The target is the toxin RelE from Erysipelotrichales, and the binder is a nanobody of 113 residues.

Target sequence: MNWDYVLTEEAKKDFKKMDGTQKQIVLAMLEKLRINPLPKFKGGYGIPLGNDTTTGNLSTYLKLKARGFGIRIVYELIEEDGISKVIVIGMREDKKVYKQAVKRIRQQKAD

Starting nanobody: DVQLVESGGGLVQPGGSLRLSCAASESKSIKGTMAWYRQGPGEQRELVAVIFRGQDPFYADSVKGRFTISRDNAKNMVYLLMSNLRPEDTAVYYCNRPSDAPWGQGTQVTVSS

The predicted pose of the binder on its target:
Amino acid sequence: MNWDYVLTEEAKKDFKKMDGTQKQIVLAMLEKLRINPLPKFKGGYGIPLGNDTTTGNLSTYLKLKARGFGIRIVYELIEEDGISKVIVIGMREDKKVYKQAVKRIRQQKAD
Amino acid sequence: DVQLVESGGGLVQPGGSLRLSCAASESKSIKGTMAWYRQGPGEQRELVAVIFRGQDPFYADSVKGRFTISRDNAKNMVYLLMSNLRPEDTAVYYCNRPSDAPWGQGTQVTVSS
């Protein structure tokens, strides 16, 4: 499969804010989306997200995690195009990354 | 096992230009995301520029507007065109895939009067 990824404008800003070490980790995480963005139960790297009443509905979205660094990437897999659309790159510690994802998804659909 | 070989470094005066080249031994190694890094004396290796597949490149703030990353898939080459060079750009420059490919030896860029 020829998988690829794109960053939303907001995700590009997220990436730009990170320090040099975090940027290198994020780039390595993003390469997993070129290798296999499918959910883990299909042999990919993606961790499915769900519907959370406190953060919102992300049931059609996936995440990547960097073990030991607390970095999360939330993405939408557009399987028909082979493209992973990166919605948020952020720190996981307080669920803000998932709330940001829900907000950005709502903004995207309103436009 | 793919080897990436950097070249094109040298001694240049402030304000000068250089084009660095990154040659891959096999074509598949450069088709995805590729990046240039640099490491100055006594410093950590830092990200300089990233070329994505099908998107605009990313540049570190310190080089934005002065450096241009590009790729020639037919030649298996990635380039870094450096303009308006400053002494602070003095470093060993490396190209790599962001994942975990081994680092090459790099190419030395020295900006000095």
């Amino acid at each position: 499969m020829n998988w690829d990824y794109v960053l939303t404008e907001e995700a590009k800003k997220d990436f730009k804010k990170m320090d040099g070490t975090q940027k290198q980790i994020v780039l390595a995480m993003l390469e997993k989306l070129r290798i296999n963005p499918l959910p883990k139960f299909k042999g990919g790297y993606g961790i499915p997200l769900g519907n959370d009443t406190t953060t919102g509905n992300l049931s059609t979205y996936l995440k990547l995690k960097a073990r030991g660094f607390g970095i999360r990437i939330v993405y939408e897999l557009i399987e028909e195009d082979g493209i992973s659309k990166v919605i948020v790159i952020g720190m996981r510690e307080d669920k803000k990354v998932y709330k940001q994802a829900v907000k950005r998804i709502r903004q995207q659909k309103a436009d | 096992d793919v080897q990436l070989v950097e070249s094109g470094g040298g001694l240049v005066q402030p304000g000068g230009s250089l084009r660095l080249s990154c040659a891959a031994s096999e074509s598949k190694s450069i088709k995805g995301t590729m990046a240039w890094y640099r490491q100055g004396p006594g410093e950590q290796r830092e990200l300089v520029a990233v070329i994505f597949r099908g998107q605009d490149p990313f540049y570190a703030d310190s080089v934005k507007g002065r450096f241009t990353i590009s790729r020639d898939n037919a030649k298996n080459m990635v380039y870094l065109l450096m303009s308006n060079l400053r002494p602070e750009d003095t470093a060993v420059y490396y190209c790599n895939r962001p994942s975990d490919a081994p680092w090459g030896q790099g190419t030395q860029v020295t900006v000095s009067s």

The site combines a target strand, D4 to L7, with helical surfaces running from E9 to K16 and from K23 to R34. Each chain is numbered sequentially, not by an antibody scheme, and residues belong to the binder unless marked as the target's.

At the start, framework residues Y37, R45 and L47 meet target K23, Q24 and L27. Of the binding loops, CDR1 reaches target Y5 and E31, CDR2 spans the strand and neighbouring helices, and CDR3 touches target L27. None of these binders has been made or tested, so structures and binding effects alike are predictions.

The first design combines G32D, V50I and F58Y. Originally, G32 grazes target R34, V50 rests on target L27, and F58 lies against target F15, K16 and K23. To start with a basic question, what do these replacements do to affinity? They are predicted to reduce it greatly. No reliable bound arrangement emerges, so contacts cannot identify the cause. The starting design remains the running best.

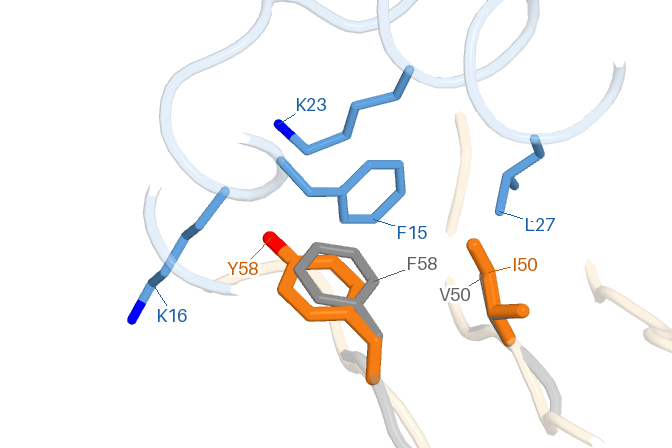
F58Y and V50I overlaid on the earlier pose, with old side chains gray, new ones orange, and target F15, K16, K23 and L27 blue. The close-ups each come from a single predicted structure, whose polar contacts are dashed; only those that persist from model to model count as bonds in the text.

T33L replaces a threonine that hydrogen-bonds to target Y5 and E31, while P98K replaces a proline resting on target L27. True or false: this pair changes binding very little? False; predicted binding deteriorates sharply, and the binder cannot be placed with confidence. A poorly fitting leucine or a charge beside a hydrophobic patch could be responsible. Neither replacement is kept.

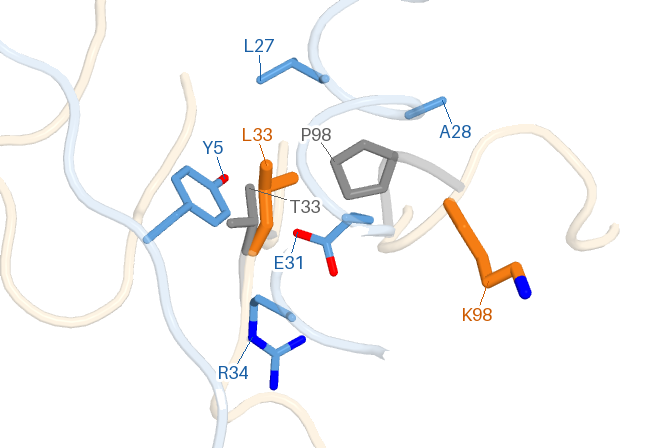
T33L and P98K overlaid on the earlier pose, beside target Y5, L27, A28, E31 and R34.

F58W enlarges the ring lying against target F15, K16 and K23, and P98S removes the proline on target L27. How do they alter the way the binder recognises the target? Predicted recognition improves greatly, making this the running best. W58 keeps the same partners, while S98 meets target A28. Elsewhere, F52 trades target Y5 for L7 and F15, and R97 gains a salt bridge to target E31. The binder may be settling more snugly, though neither replacement can take the credit alone.

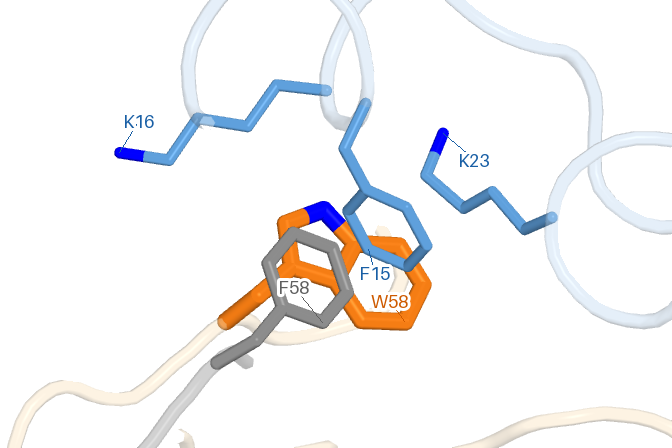
F58W beside target F15, K16 and K23.

R53S shortens a CDR2 arginine that leans on target D4 and forms a salt bridge with it. Could you tell me whether this improves affinity? No, predicted affinity drops steeply, and R53 stays. The design has no dependable pose. Losing the charge pair may matter in this particular setting, although that does not establish a general need for arginine.

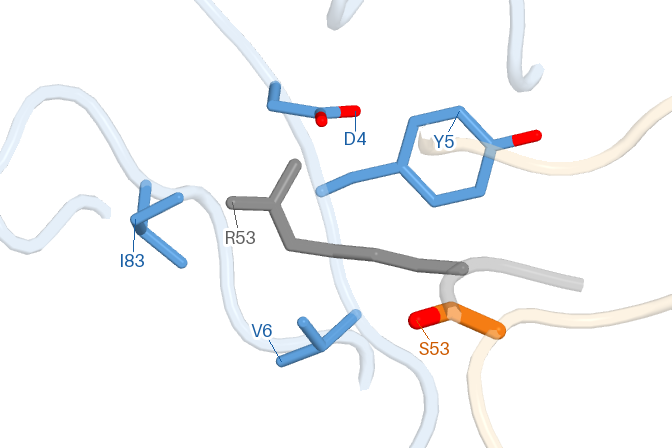
R53S with target D4, Y5, V6 and I83.

In CDR1, T33I removes the hydroxyl of a residue hydrogen-bonded to target Y5. Is it likely to harm binding? No, it is predicted to be about neutral, and the running best stands. I33 nestles against target Y5, L7 and L27, while V50, R53 and W58 each lose some packing. The new hydrophobic contacts may roughly repay what is given up.

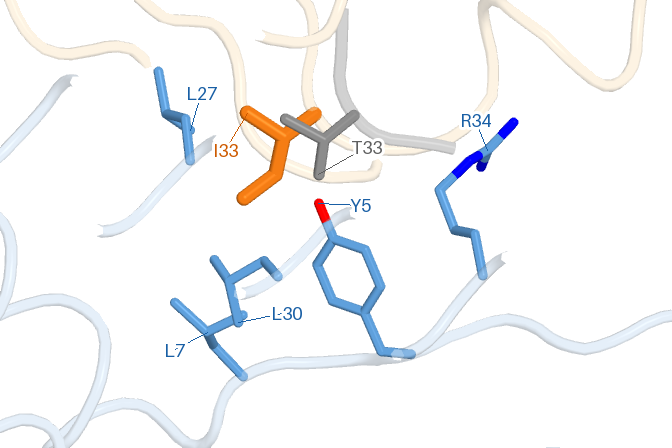
T33I among target Y5, L7, L27, L30 and R34.

S99P changes a CDR3 serine that only brushes target Q24 and A28. What does it do to affinity? It raises predicted affinity and joins the running best. P99 presses against target Q24, L27 and A28, and R53 shifts its packing from target D4 to V6. Proline offers a nonpolar ring and restricts the backbone, so it plausibly both fills space against the helix and steadies the loop.

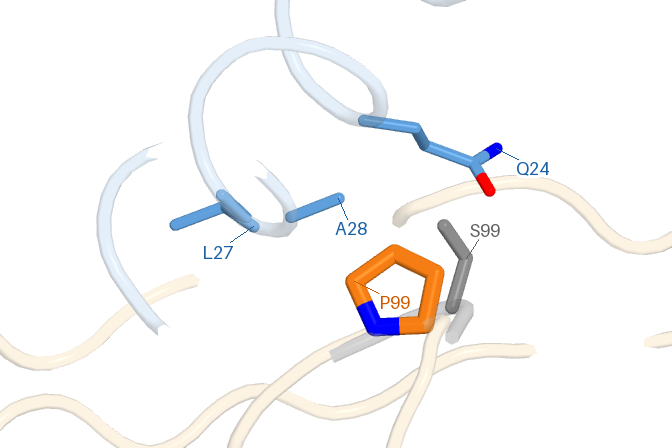
S99P beside target Q24, L27 and A28.

Consider S29G, V50L and F52Y together. In the running best, S29 skims target R34, V50 contacts target F15, and F52 sits among target L7, K12 and F15. True or false: binding changes very little? False; it is predicted to deteriorate badly, and the design is dropped. No convincing complex emerges. Two larger side chains might crowd the area around target F15, but the flexibility of glycine could also contribute.

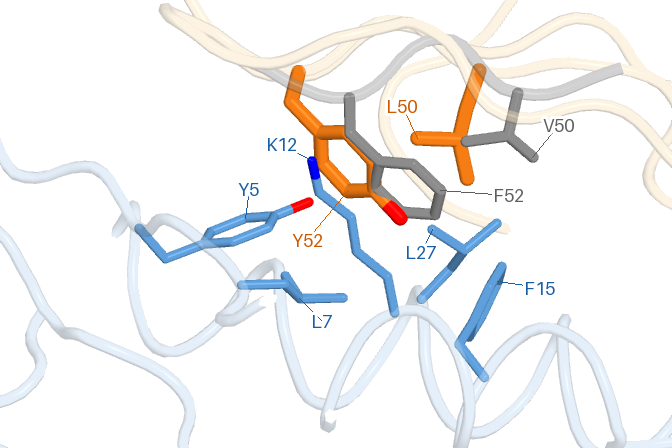
F52Y and V50L with target Y5, L7, K12, F15 and L27.

K31R changes a lysine that grazes target D4. Alongside it, R97H changes an arginine that lies against target E31 and R34, pairing with the glutamate's charge. How does recognition respond? In the prediction it is essentially unchanged, and neither replacement is carried forward. R31 finds no lasting partner, and H97 only skims target E31 and R34. Losing the salt bridge may be offset by less repulsion from target R34.

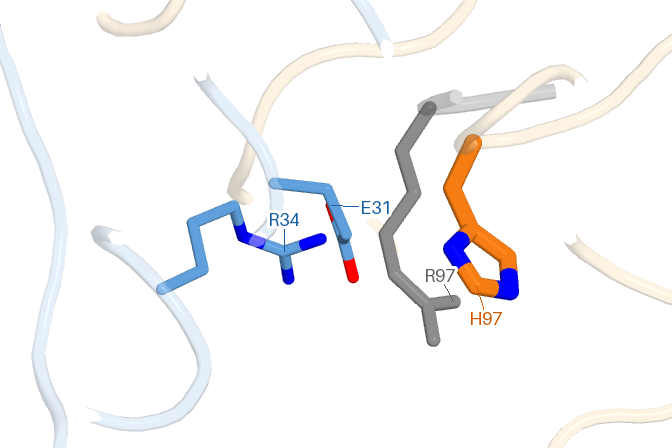
R97H beside target E31 and R34.

S29M alters the serine at the fringe of target R34, and F52R replaces the ring among target L7, K12 and F15. Would you say this improves affinity? No, computed affinity falls a long way, so the running best holds. There is no trustworthy pose to inspect. Arginine would bring positive charge to a largely hydrophobic spot beside a lysine, a plausible penalty, though its effect is not separated from that of S29M.

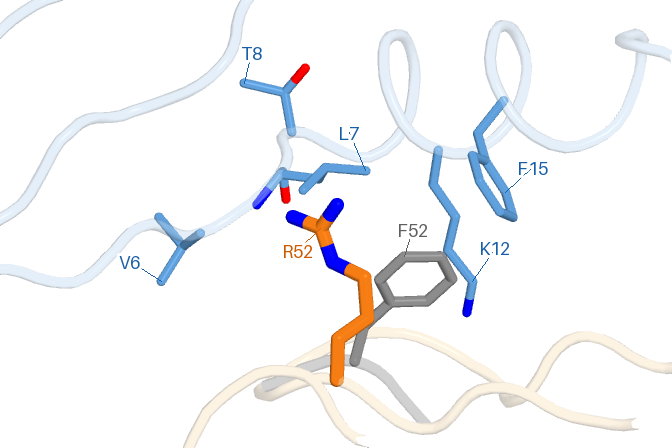
F52R overlaid on the earlier pose, with target V6, L7, T8, K12 and F15.

P57T replaces a proline in faint contact with target K12 and K16, while R97K replaces the arginine against target E31 and R34. Is the pair likely to be harmful? No, the expected effect on binding is neutral, and the running best is unchanged. T57 stays peripheral, and K97 preserves the salt bridge to target E31, suggesting that lysine can do much the same job as arginine.

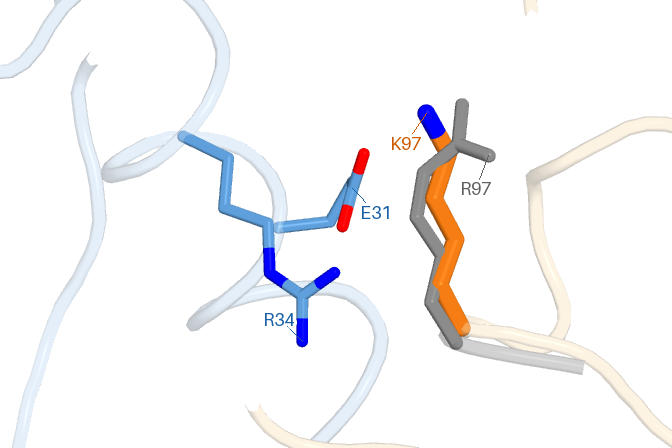
R97K beside target E31 and R34.

Another design brings together T33V, R53S and D100T. T33 packs against and hydrogen-bonds to target Y5, with a backbone hydrogen bond to target R34. R53 pairs with target D4 and touches target V6, and D100 hardly reaches target A28. What does this combination do to affinity? It raises it in the prediction, and all three enter the running best.

V33 keeps the packing and backbone bond, T100 settles on target A28, and R97 gains a backbone hydrogen bond to target R34. S53 merely brushes target V6 and K12. R53S is very costly alone in the earlier design, so its companions, or the P99 acquired since, probably make the arginine dispensable.

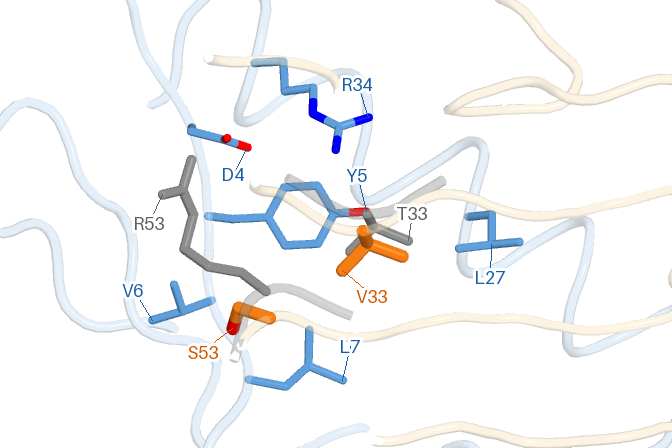
T33V and R53S with target D4, Y5, V6, L7, L27 and R34.

Now take G32D, D56G and W58Y. G32 lightly touches target D4 and R34, D56 forms salt bridges with target K12 and K16, and W58 rests on target K16 and K23. True or false: compared with the running best, binding barely moves? False; modelled binding deteriorates severely, and the design is set aside. Neither D32 nor G56 holds a steady contact, Y58 retains only target K23, and the backbone bonds to target R34 vanish. The damage may be spread over both regions.

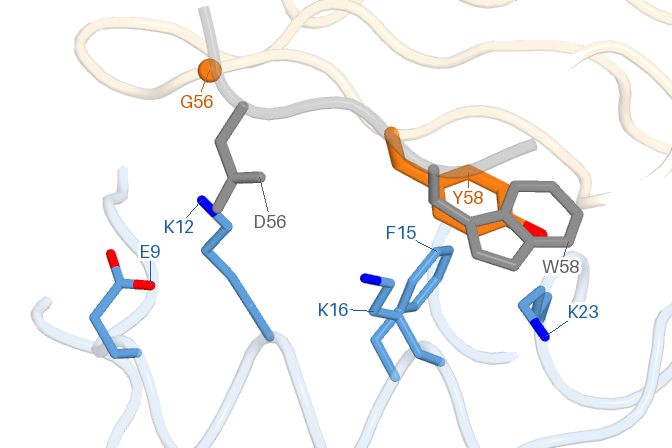
D56G and W58Y with target E9, K12, F15, K16 and K23.

F52I puts a branched side chain in place of the ring contacting target L7, K12 and F15. How does this alter recognition? Predicted recognition worsens, so F52 stays. Of those partners, I52 keeps only target K12, and V33 slips from target Y5 and R34 to L27. Hydrophobicity alone seems insufficient here, probably because the broad ring spans a gap that isoleucine cannot.

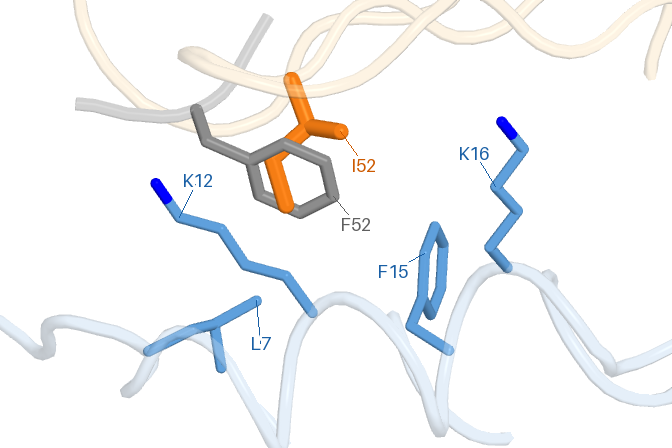
F52I beside target L7, K12, F15 and K16.

W58Y, on its own, exchanges the ring lying on target K16 and K23. Can you tell whether affinity improves? No, predicted affinity is steady, and W58 is retained. Y58 covers target F15, K16 and K23, while D56 trades its salt bridges for a backbone hydrogen bond to target K16. Either ring appears adequate, and those salt bridges look replaceable. This points toward G32D or D56G, or the combination, as the trouble in the earlier triple replacement.

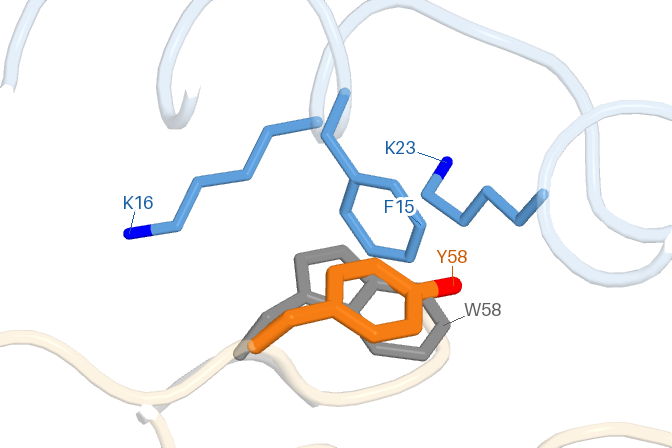
W58Y beside target F15, K16 and K23.

V33F enlarges a residue that sits on target Y5 and makes a backbone hydrogen bond to target R34. Is it likely to harm binding? Yes, it is predicted to be harmful, and V33 stays. F33 reaches target Y5 and L7, but F52 loses target L7, and the backbone bonds to target R34 disappear. The added bulk seems to compete with a neighbour for the same surface.

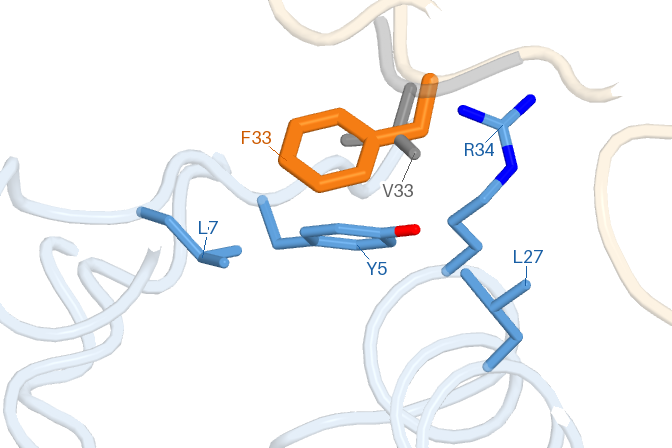
V33F among target Y5, L7, L27 and R34.

K31R and P57T change a lysine with no stable partner and a proline just within reach of target K16. What do they do to affinity? They leave predicted affinity about where it is, and neither is adopted. R31 remains unengaged, while T57 adds a backbone hydrogen bond to target K16. Such a bond may gain little because it replaces one with water.

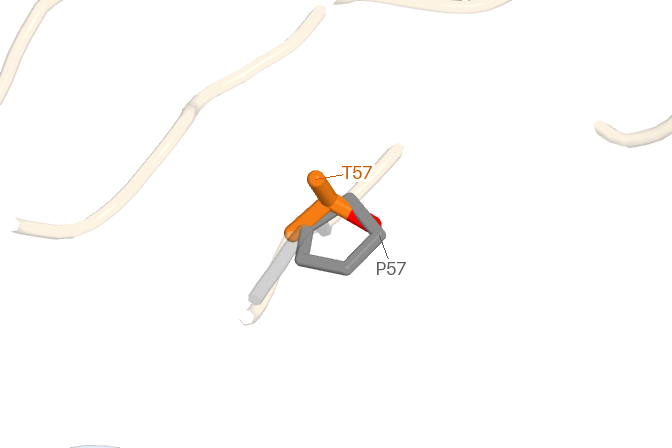
P57T, with no target residue near enough to be drawn.

The best design overall carries T33V, R53S, F58W, P98S, S99P and D100T. It is predicted to bind far better than the starting nanobody, and its interface is modelled with confidence.

Final sequence: DVQLVESGGGLVQPGGSLRLSCAASESKSIKGVMAWYRQGPGEQRELVAVIFSGQDPWYADSVKGRFTISRDNAKNMVYLLMSNLRPEDTAVYYCNRSPTAPWGQGTQVTVSS

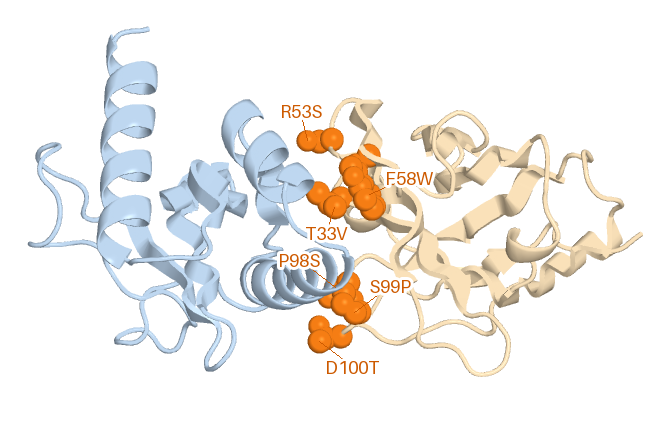
The final complex, with the target pale blue, the binder pale orange, and side chains that differ from the start as orange spheres.

The predictions favor a binder that covers the hydrophobic surface formed by target Y5, L7, F15, L27 and A28. That means phenylalanine at 52, tryptophan or tyrosine at 58, and a modest beta-branched residue such as valine at 33. In CDR3 they favor proline at 99, flanked by serine and threonine, whose separate contributions are unknown. Y37, R45, L47 and V50 complete the central contact.

Around it, the favored design places D56 near target K12 and K16 and R97 near target E31, with backbone hydrogen bonds to target R34, although individual salt bridges appear negotiable. The predictions discourage a bulky ring at 33 and loss of the ring at 52. Less certainly, since these appear only in combinations, they also discourage aspartate at 32, larger residues at 50, and positive charge at 52 or 98.